Target: N-acetyltransferase domain-containing protein from unclassified Acidocella.

Target sequence: MTKPSPANIAIIECRADTPDFDECFAIRLEVFVQEQKVPLAEERDTLDGAARHFLARLDNQPVATARLLTLPDGYARIGRVAVLAAYRGSGIGAKLMRHIETITPAHTIILDAQLQAMKFYASLGYQEAGEIFLEAGIAHREMRKNRLFST

Starting minibinder: MKRRESRSRRILRFAYKIALEMKQKGGGTAEEAIKEAKKYFSFLSSEFLKLLIKAIKEAYKKQ

Folding the sequences together gives this model.
């Protein structure tokens, strides 16, 4: 089977404590815990209950997820962005990010990018902000997209 | 989600993987592991928790 195009991806929003969120969490565990070796205790946090979650399905199969947190003063944070390894490089991550950007009214979107993903976020208009830091033993850098002055 | 009655195979495999890791890492009894799992995964659906509890019981029966 050929790799599917991004146009064949369905994205839904869900909340914690639903079956669709179970699929989001399972993707996060496969990518972060199993593949990247993040300890399970560090992957879980208390923010999932308050967050808006997004699940991308390809041919009804869960393939990618992300979460959105609304912050004070017109900010939002996107985090826990994960695409199953077999589906990377096919535009699924970009479609998921653009979908969430359409949903949030925030003037500035913040994320913590793993260093190997910084080019991906840069291609979506995110710019480096701040210093490199370690989270779960993996190097990250904050990136931001200011939508009031995007050009 | 009415059109998705069955869980993905990934959810099933993940529940059993969690159960095995809890047995290997924690030792103790299945009852202790179930209490910890309910606390740790309280944000997941009741359907997933039932599956995880089943997987934990099965993992603790194996020597």
């Amino acid at each position: 089977m050929t790799k599917p195009s991004p146009a064949n991806i369905a994205i839904i929003e869900c909340r914690a404590d639903t079956p669709d969120f179970d699929e989001c969490f399972a993707i996060r565990l496969e990518v972060f815990v199993q593949e990247q070796k993040v300890p399970l205790a560090e992957e879980r946090d208390t923010l999932d209950g308050a967050a808006r979650h997004f699940l991308a399905r390809l041919d009804n199969q869960p393939v990618a997820t992300a979460r959105l947190l609304t912050l004070p003063d017109g900010y939002a944070r996107i985090g826990r962005v994960a695409v199953l390894a077999a589906y990377r490089g096919s535009g699924i991550g970009a479609k998921l990010m653009r979908h969430i950007e359409t949903i949030t009214p925030a003037h500035t979107i913040i994320l913590d990018a793993q260093l190997q993903a910084m080019k991906f976020y840069a291609s979506l208009g995110y710019q480096e902000a701040g210093e490199i830091f370690l989270e779960a033993g993996i190097a990250h850098r904050e990136m931001r997209k200011n939508r009031l002055f995007s050009t | 989600m009415k059109r998705r009655e069955s869980r993905s195979r990934r959810i099933l495999r993940f529940a059993y993987k969690i159960a095995l890791e809890m047995k290997q890492k924690g030792g103790g009894t299945a009852e202790e592991a179930i209490k910890e799992a309910k606390k740790y995964f309280s944000f997941l659906s009741s359907e997933f928790l039932k599956l995880l509890i089943k997987a934990i019981k099965e993992a603790y029966k194996k020597q």

All structures and binding effects here were predicted by a model, and experiments might show otherwise.

## Candidate 1: R4Q+F48H

The replacements fell at the binder's Arg4, in a loop, and Phe48, in helix 3. Neither had assignable contacts, since the starting design could not be placed reliably on the target. The candidate ranked lower. Its placement was also uncertain, leaving no structural explanation, and the starting design remained the reference.

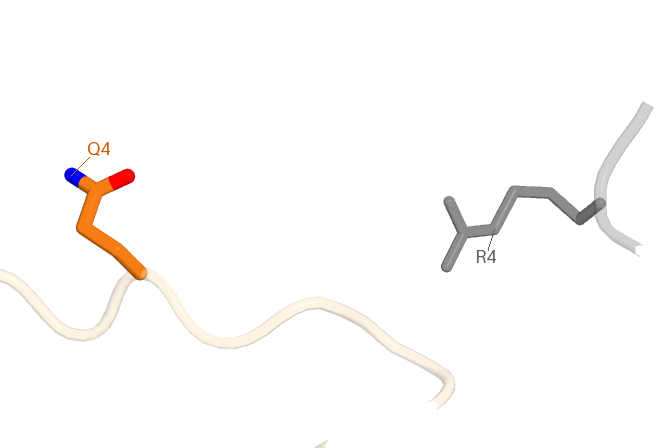
R4Q, with the old binder laid onto the new pose, the old side chain gray and the new orange; target residues, blue in close-ups, are too distant to appear. Throughout, dashed lines are the polar contacts of just the one model drawn; a bond that most other predictions lack is treated as absent in the text.

## Candidate 2: I11V

Binder Ile11 in helix 1, with no assignable partners, was shortened to valine. Predicted affinity rose sharply, and this became the reference. Val11 rested against target Asp22 and Glu23 in a now well-defined complex. The smaller side chain may have let helix 1 settle against the target helix.

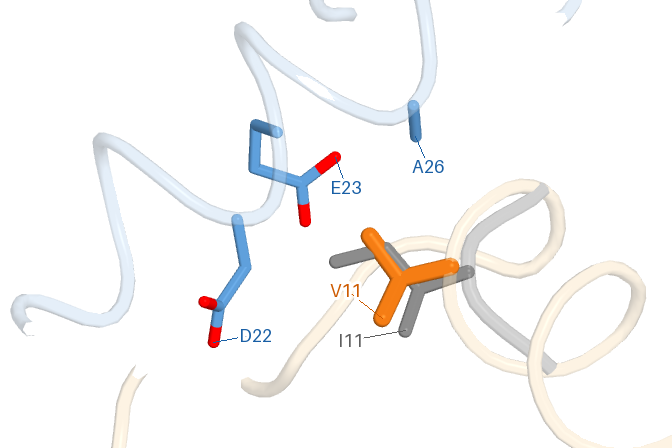
I11V beside target Asp22, Glu23 and Ala26.

## Candidate 3: R10K+F48L

Binder Arg10 in helix 1 had formed a salt bridge with target Glu30 and touched Ala26, Ile27 and Leu84, while binder Phe48 lay against target Asp22. The candidate ranked far lower and was dropped. No reliable binding mode remained, and either replacement could have been responsible.

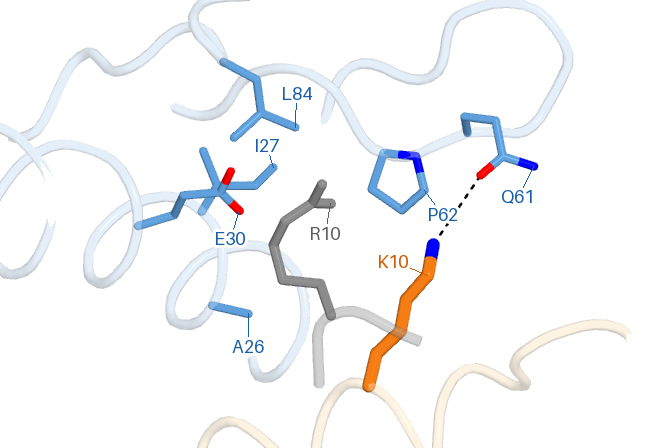
R10K with nearby target residues, including Ala26, Glu30 and Leu84.

## Candidate 4: E5K+L44F

Of these two binder loop residues, Glu5 had no lasting target contact, while Leu44 touched target Phe21 and Phe25. The modelled interaction got much weaker. Lys5 found no steady partner, Phe44 added target Asp22, and neighbouring binder Phe43 left the two target rings for Thr46 and Gly49. Crowding was a plausible cause, although the charge reversal could not be excluded.

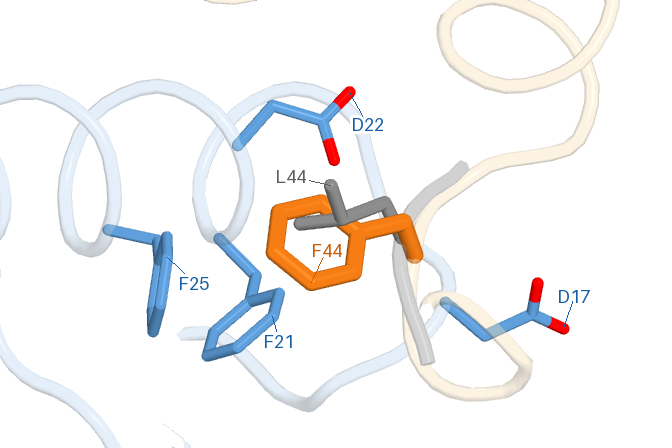
L44F among target Asp17, Phe21, Asp22 and Phe25.

## Candidate 5: K17L

Binder Lys17 in helix 1 had only grazed target Gln34. Leucine was predicted to weaken binding. It too just brushed Gln34, and binder Arg13 gained a salt bridge to target Glu30, so the contacts did not explain the decline.

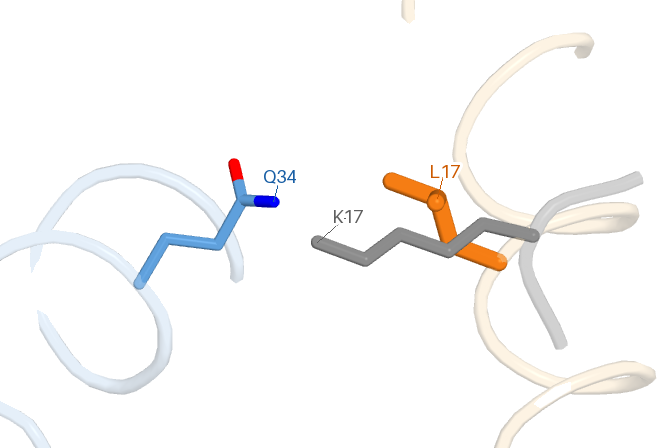
K17L near target Gln34.

## Candidate 6: L51R

Binder Leu51 in helix 3 had made no persistent contact with the target. With arginine there, predicted affinity fell steeply. The binder lost its defined placement, perhaps because a charge disturbed the packing of its own helices.

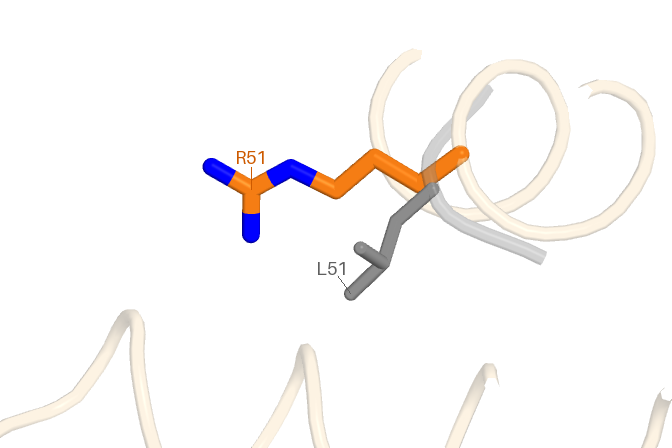
L51R, with no target residue near enough to draw.

## Candidate 7: F48N

Binder Phe48, which leaned on target Asp22, became a small polar asparagine. The candidate ranked far below the reference. Its position on the target was uncertain, suggesting that the ring had supported the interface or the binder's fold.

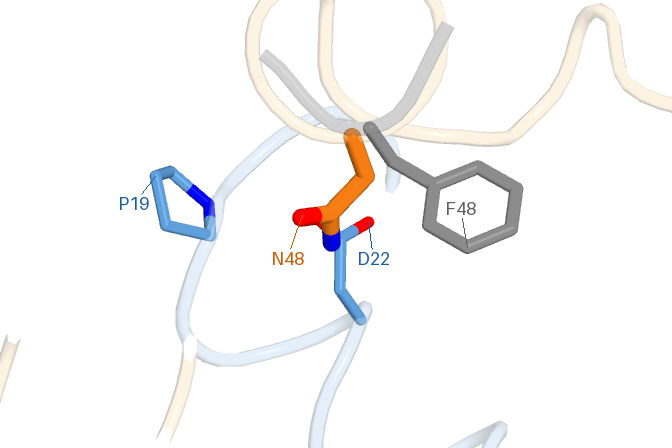
F48N laid onto the earlier design's pose, beside target Pro19 and Asp22.

## Candidate 8: S45G

The binder's loop residue Ser45 had touched target Thr18 and Pro19 and hydrogen-bonded to Asp22 through both backbone and side chain. Glycine was predicted to weaken binding greatly. No dependable complex emerged, probably because the replacement removed the hydroxyl and loosened the loop.

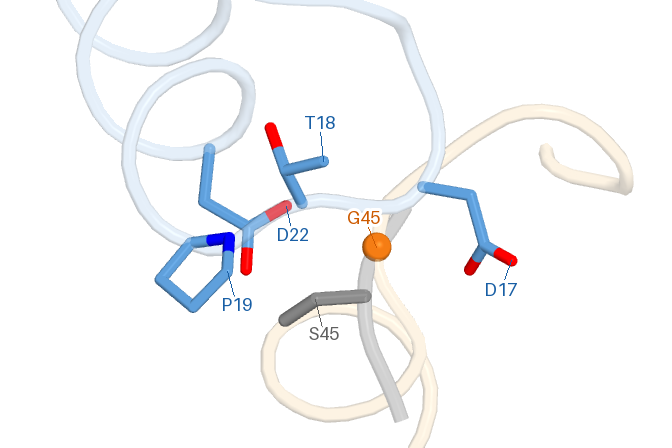
S45G with target Asp17, Thr18, Pro19 and Asp22.

## Candidate 9: F43L

In the same loop, binder Phe43 had contacted target Phe21, Phe25 and Arg44, with a backbone hydrogen bond to Asp17. Predicted affinity was essentially unchanged, and the reference stayed. Leu43 kept that bond but lay against target Ala16, Asp48 and Gly49. Binder Phe41 picked up target Phe25, possibly compensating.

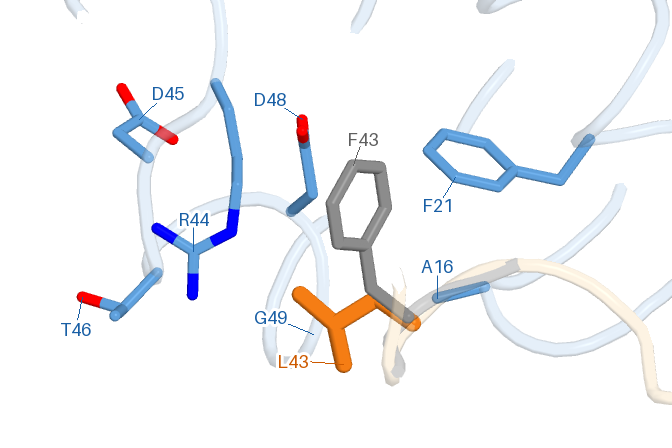
F43L amid target residues including Ala16, Phe21, Arg44 and Asp48.

## Candidate 10: F43Y

This replacement added a hydroxyl to binder Phe43, the ring beside target Phe21, Phe25 and Arg44. The modelled interaction got weaker. Tyr43 retained the backbone bond but moved to target Thr46 and Gly49, where its longer side chain may have fitted poorly.

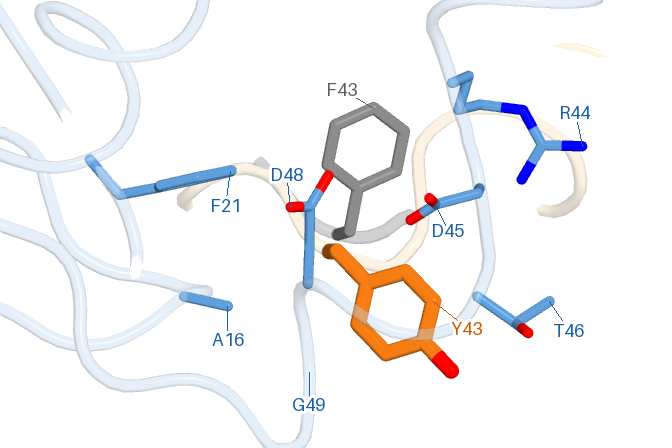
F43Y amid target residues including Phe21, Thr46 and Gly49.

## Candidate 11: F41Y+L44N

Binder Phe41 in helix 2 had touched target Leu40, and binder Leu44 had covered target Phe21 and Phe25. The pair was predicted to strengthen binding and joined I11V in the reference.

Tyr41 now met target Phe25 and Arg44, while Asn44 kept both ring contacts and added a hydrogen bond to target Asp22. Binder Arg13 gained a salt bridge to target Glu30, and binder Phe43 traded its earlier packing for target Thr46 and Asp48. The added polar bonds may have helped, but neither replacement could be credited alone.

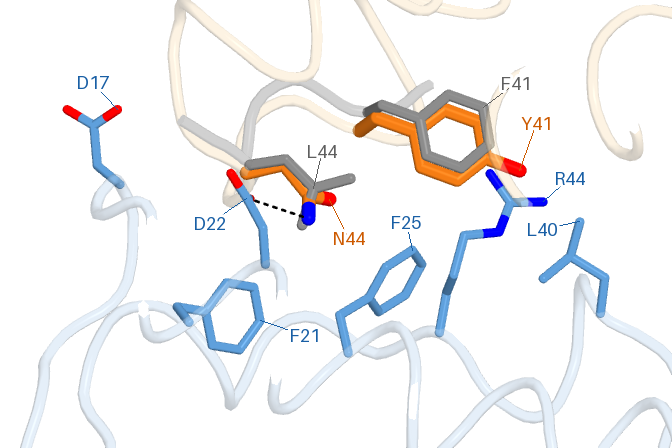
F41Y+L44N with target residues including Phe21, Asp22, Phe25 and Arg44.

## Candidate 12: N44S

Serine replaced binder Asn44, which had touched target Phe21 and Phe25 and bonded to Asp22. Predicted affinity fell sharply. The complex became ill-defined, and serine was probably too short to cover the rings as leucine and asparagine had.

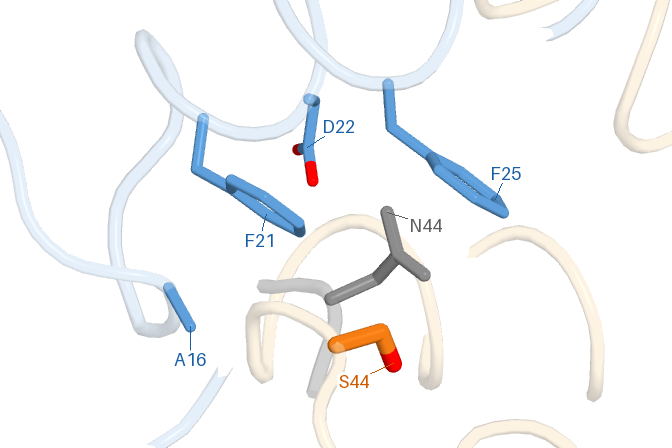
N44S beside target Ala16, Phe21, Asp22 and Phe25.

## Candidate 13: Y40H

Binder Tyr40 in helix 2 had rested against target Arg44. The histidine candidate ranked lower. His40 kept the contact and even added a hydrogen bond to Arg44, so the broader tyrosine ring may have been worth more than that bond.

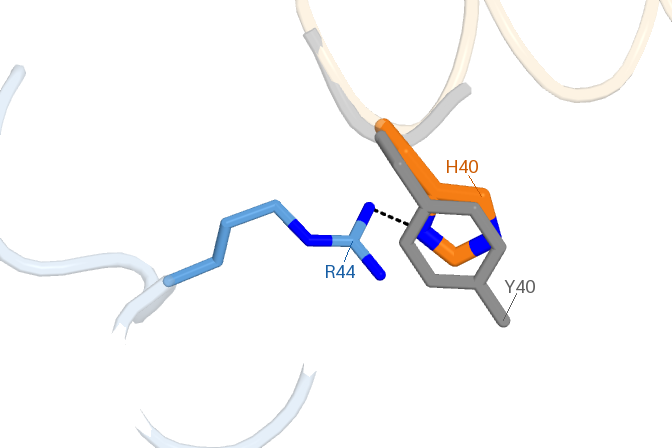
Y40H next to target Arg44.

## Candidate 14: Y41M

Binder Tyr41, lying against target Phe25 and Arg44, became methionine. The modelled interaction got far weaker. The binder could no longer be placed with confidence, suggesting that a flexible chain could not stand in for a flat aromatic ring.

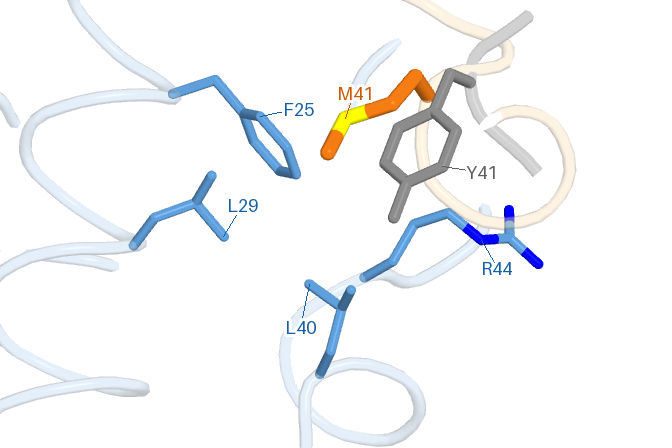
Y41M with target Phe25, Leu29, Leu40 and Arg44.

## Candidate 15: F14Y+S45H

Binder Phe14 in helix 1 had contacted target Ala26, Leu29, Glu30 and Gln34, while binder Ser45 hydrogen-bonded to target Asp22. The candidate ranked much lower. It had no settled binding mode. Histidine may have crowded the serine's site, though the tyrosine could also have been at fault.

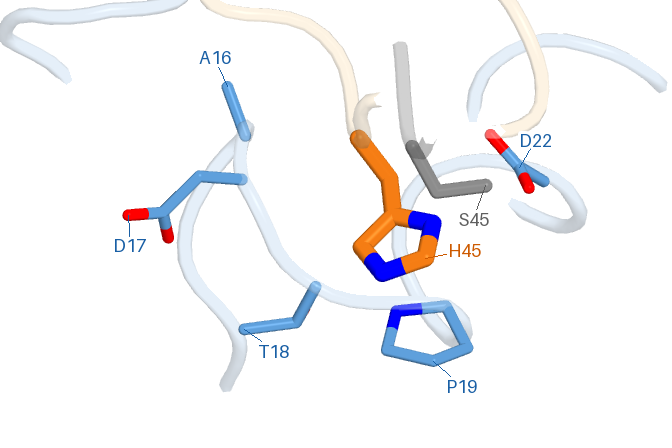
S45H near target Ala16, Asp17, Thr18, Pro19 and Asp22.

## Candidate 16: R10K

Binder Arg10, salt-bridged to target Glu30 and touching Ala26 and Leu84, was now replaced alone. Lysine was predicted to weaken binding greatly. Placement again became unreliable, so positive charge seemed insufficient without arginine's reach and broad hydrogen-bonding group. This replacement might also have accounted for candidate 3.

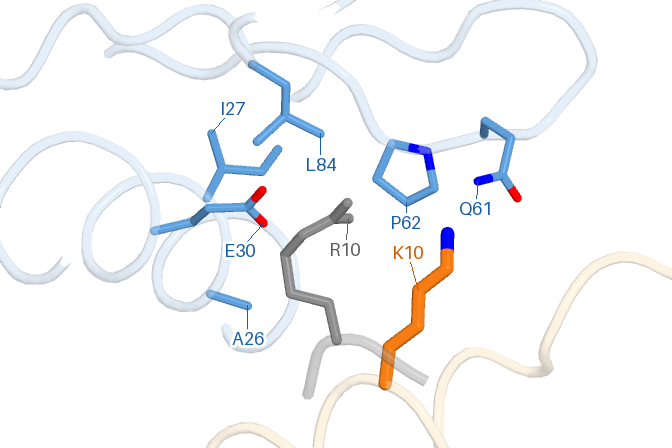
R10K among target residues including Ala26, Ile27, Glu30 and Leu84.

## Candidate 17: F43H

Binder Phe43 by now lay against target Thr46, Asp48 and Gly49, its backbone still bonded to Asp17. Predicted affinity rose with histidine, which entered the reference. His43 kept all but the Thr46 contact and gained none. A compact polar ring may have suited this polar patch, although the longer tyrosine had been tried only on an earlier reference.

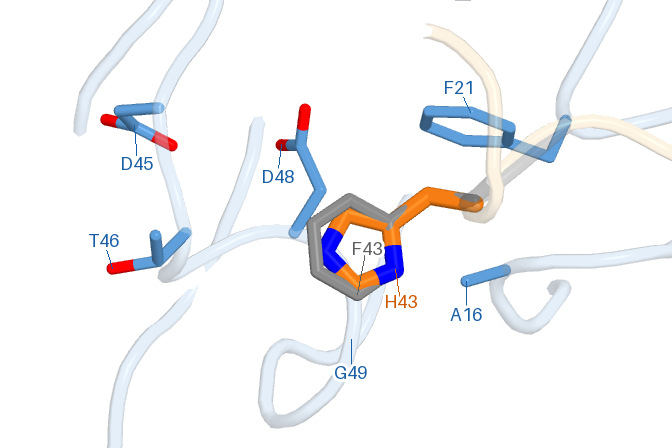
F43H with target residues including Thr46, Asp48 and Gly49.

## Candidate 18: K25V

Binder Lys25 in helix 1 had no regular target partner. The valine candidate ranked lower and was not kept. Val25 had no partner either, so the interface offered no explanation; valine's low helix propensity was one possibility.

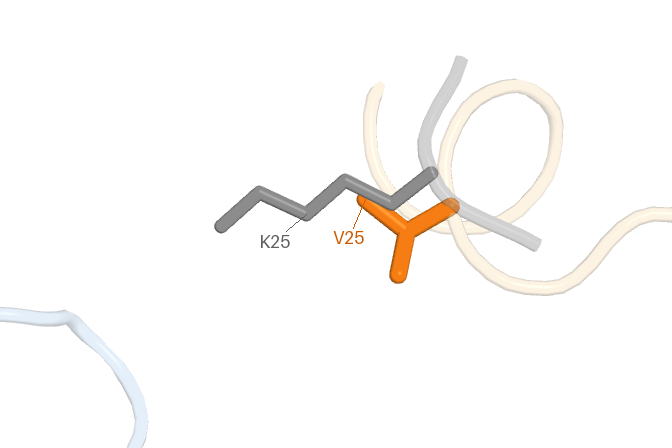
K25V, with no target residue within drawing distance.

## Final design

Candidate 17, carrying I11V+F41Y+F43H+L44N, was the best overall and ranked far above the start, with a confidently predicted interface.

Final sequence: MKRRESRSRRVLRFAYKIALEMKQKGGGTAEEAIKEAKKYYSHNSSEFLKLLIKAIKEAYKKQ

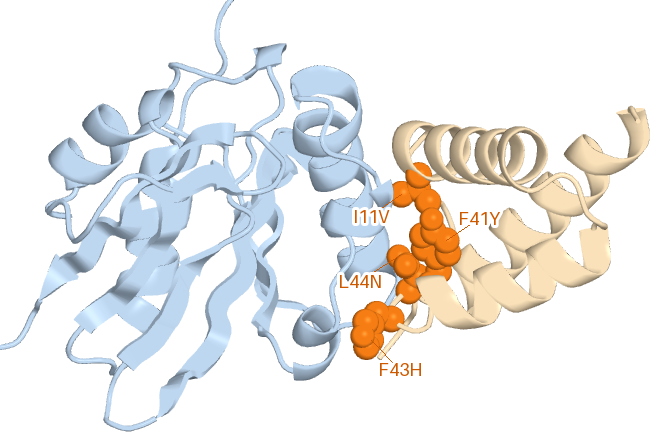
The whole final complex, with the target pale blue, the binder pale orange and side chains changed from the start as orange spheres.

## What the predictions favored

The predictions favored a binder gripping the target's helical stretch from Phe21 to Gln34. On binder helix 1, that meant a small valine at 11, arginine at 10 to pair with target Glu30, and phenylalanine at 14, though this last position was never varied alone. On helix 2, tyrosines at 40 and 41 supplied aromatic surfaces for target Arg44, with Tyr41 also meeting target Phe25.

In the following binder loop, the preferred set was histidine at 43 beside target Asp48, with asparagine at 44 and serine at 45 both hydrogen-bonding to target Asp22. Binder Phe48 packed against that same aspartate.

The predictions most strongly disfavored lysine at binder position 10, methionine at 41, serine at 44, glycine at 45, asparagine at 48 and arginine at 51. They also favored keeping Lys17 and Lys25 over the hydrophobic replacements tried, so even binder positions with little target contact were not free to change.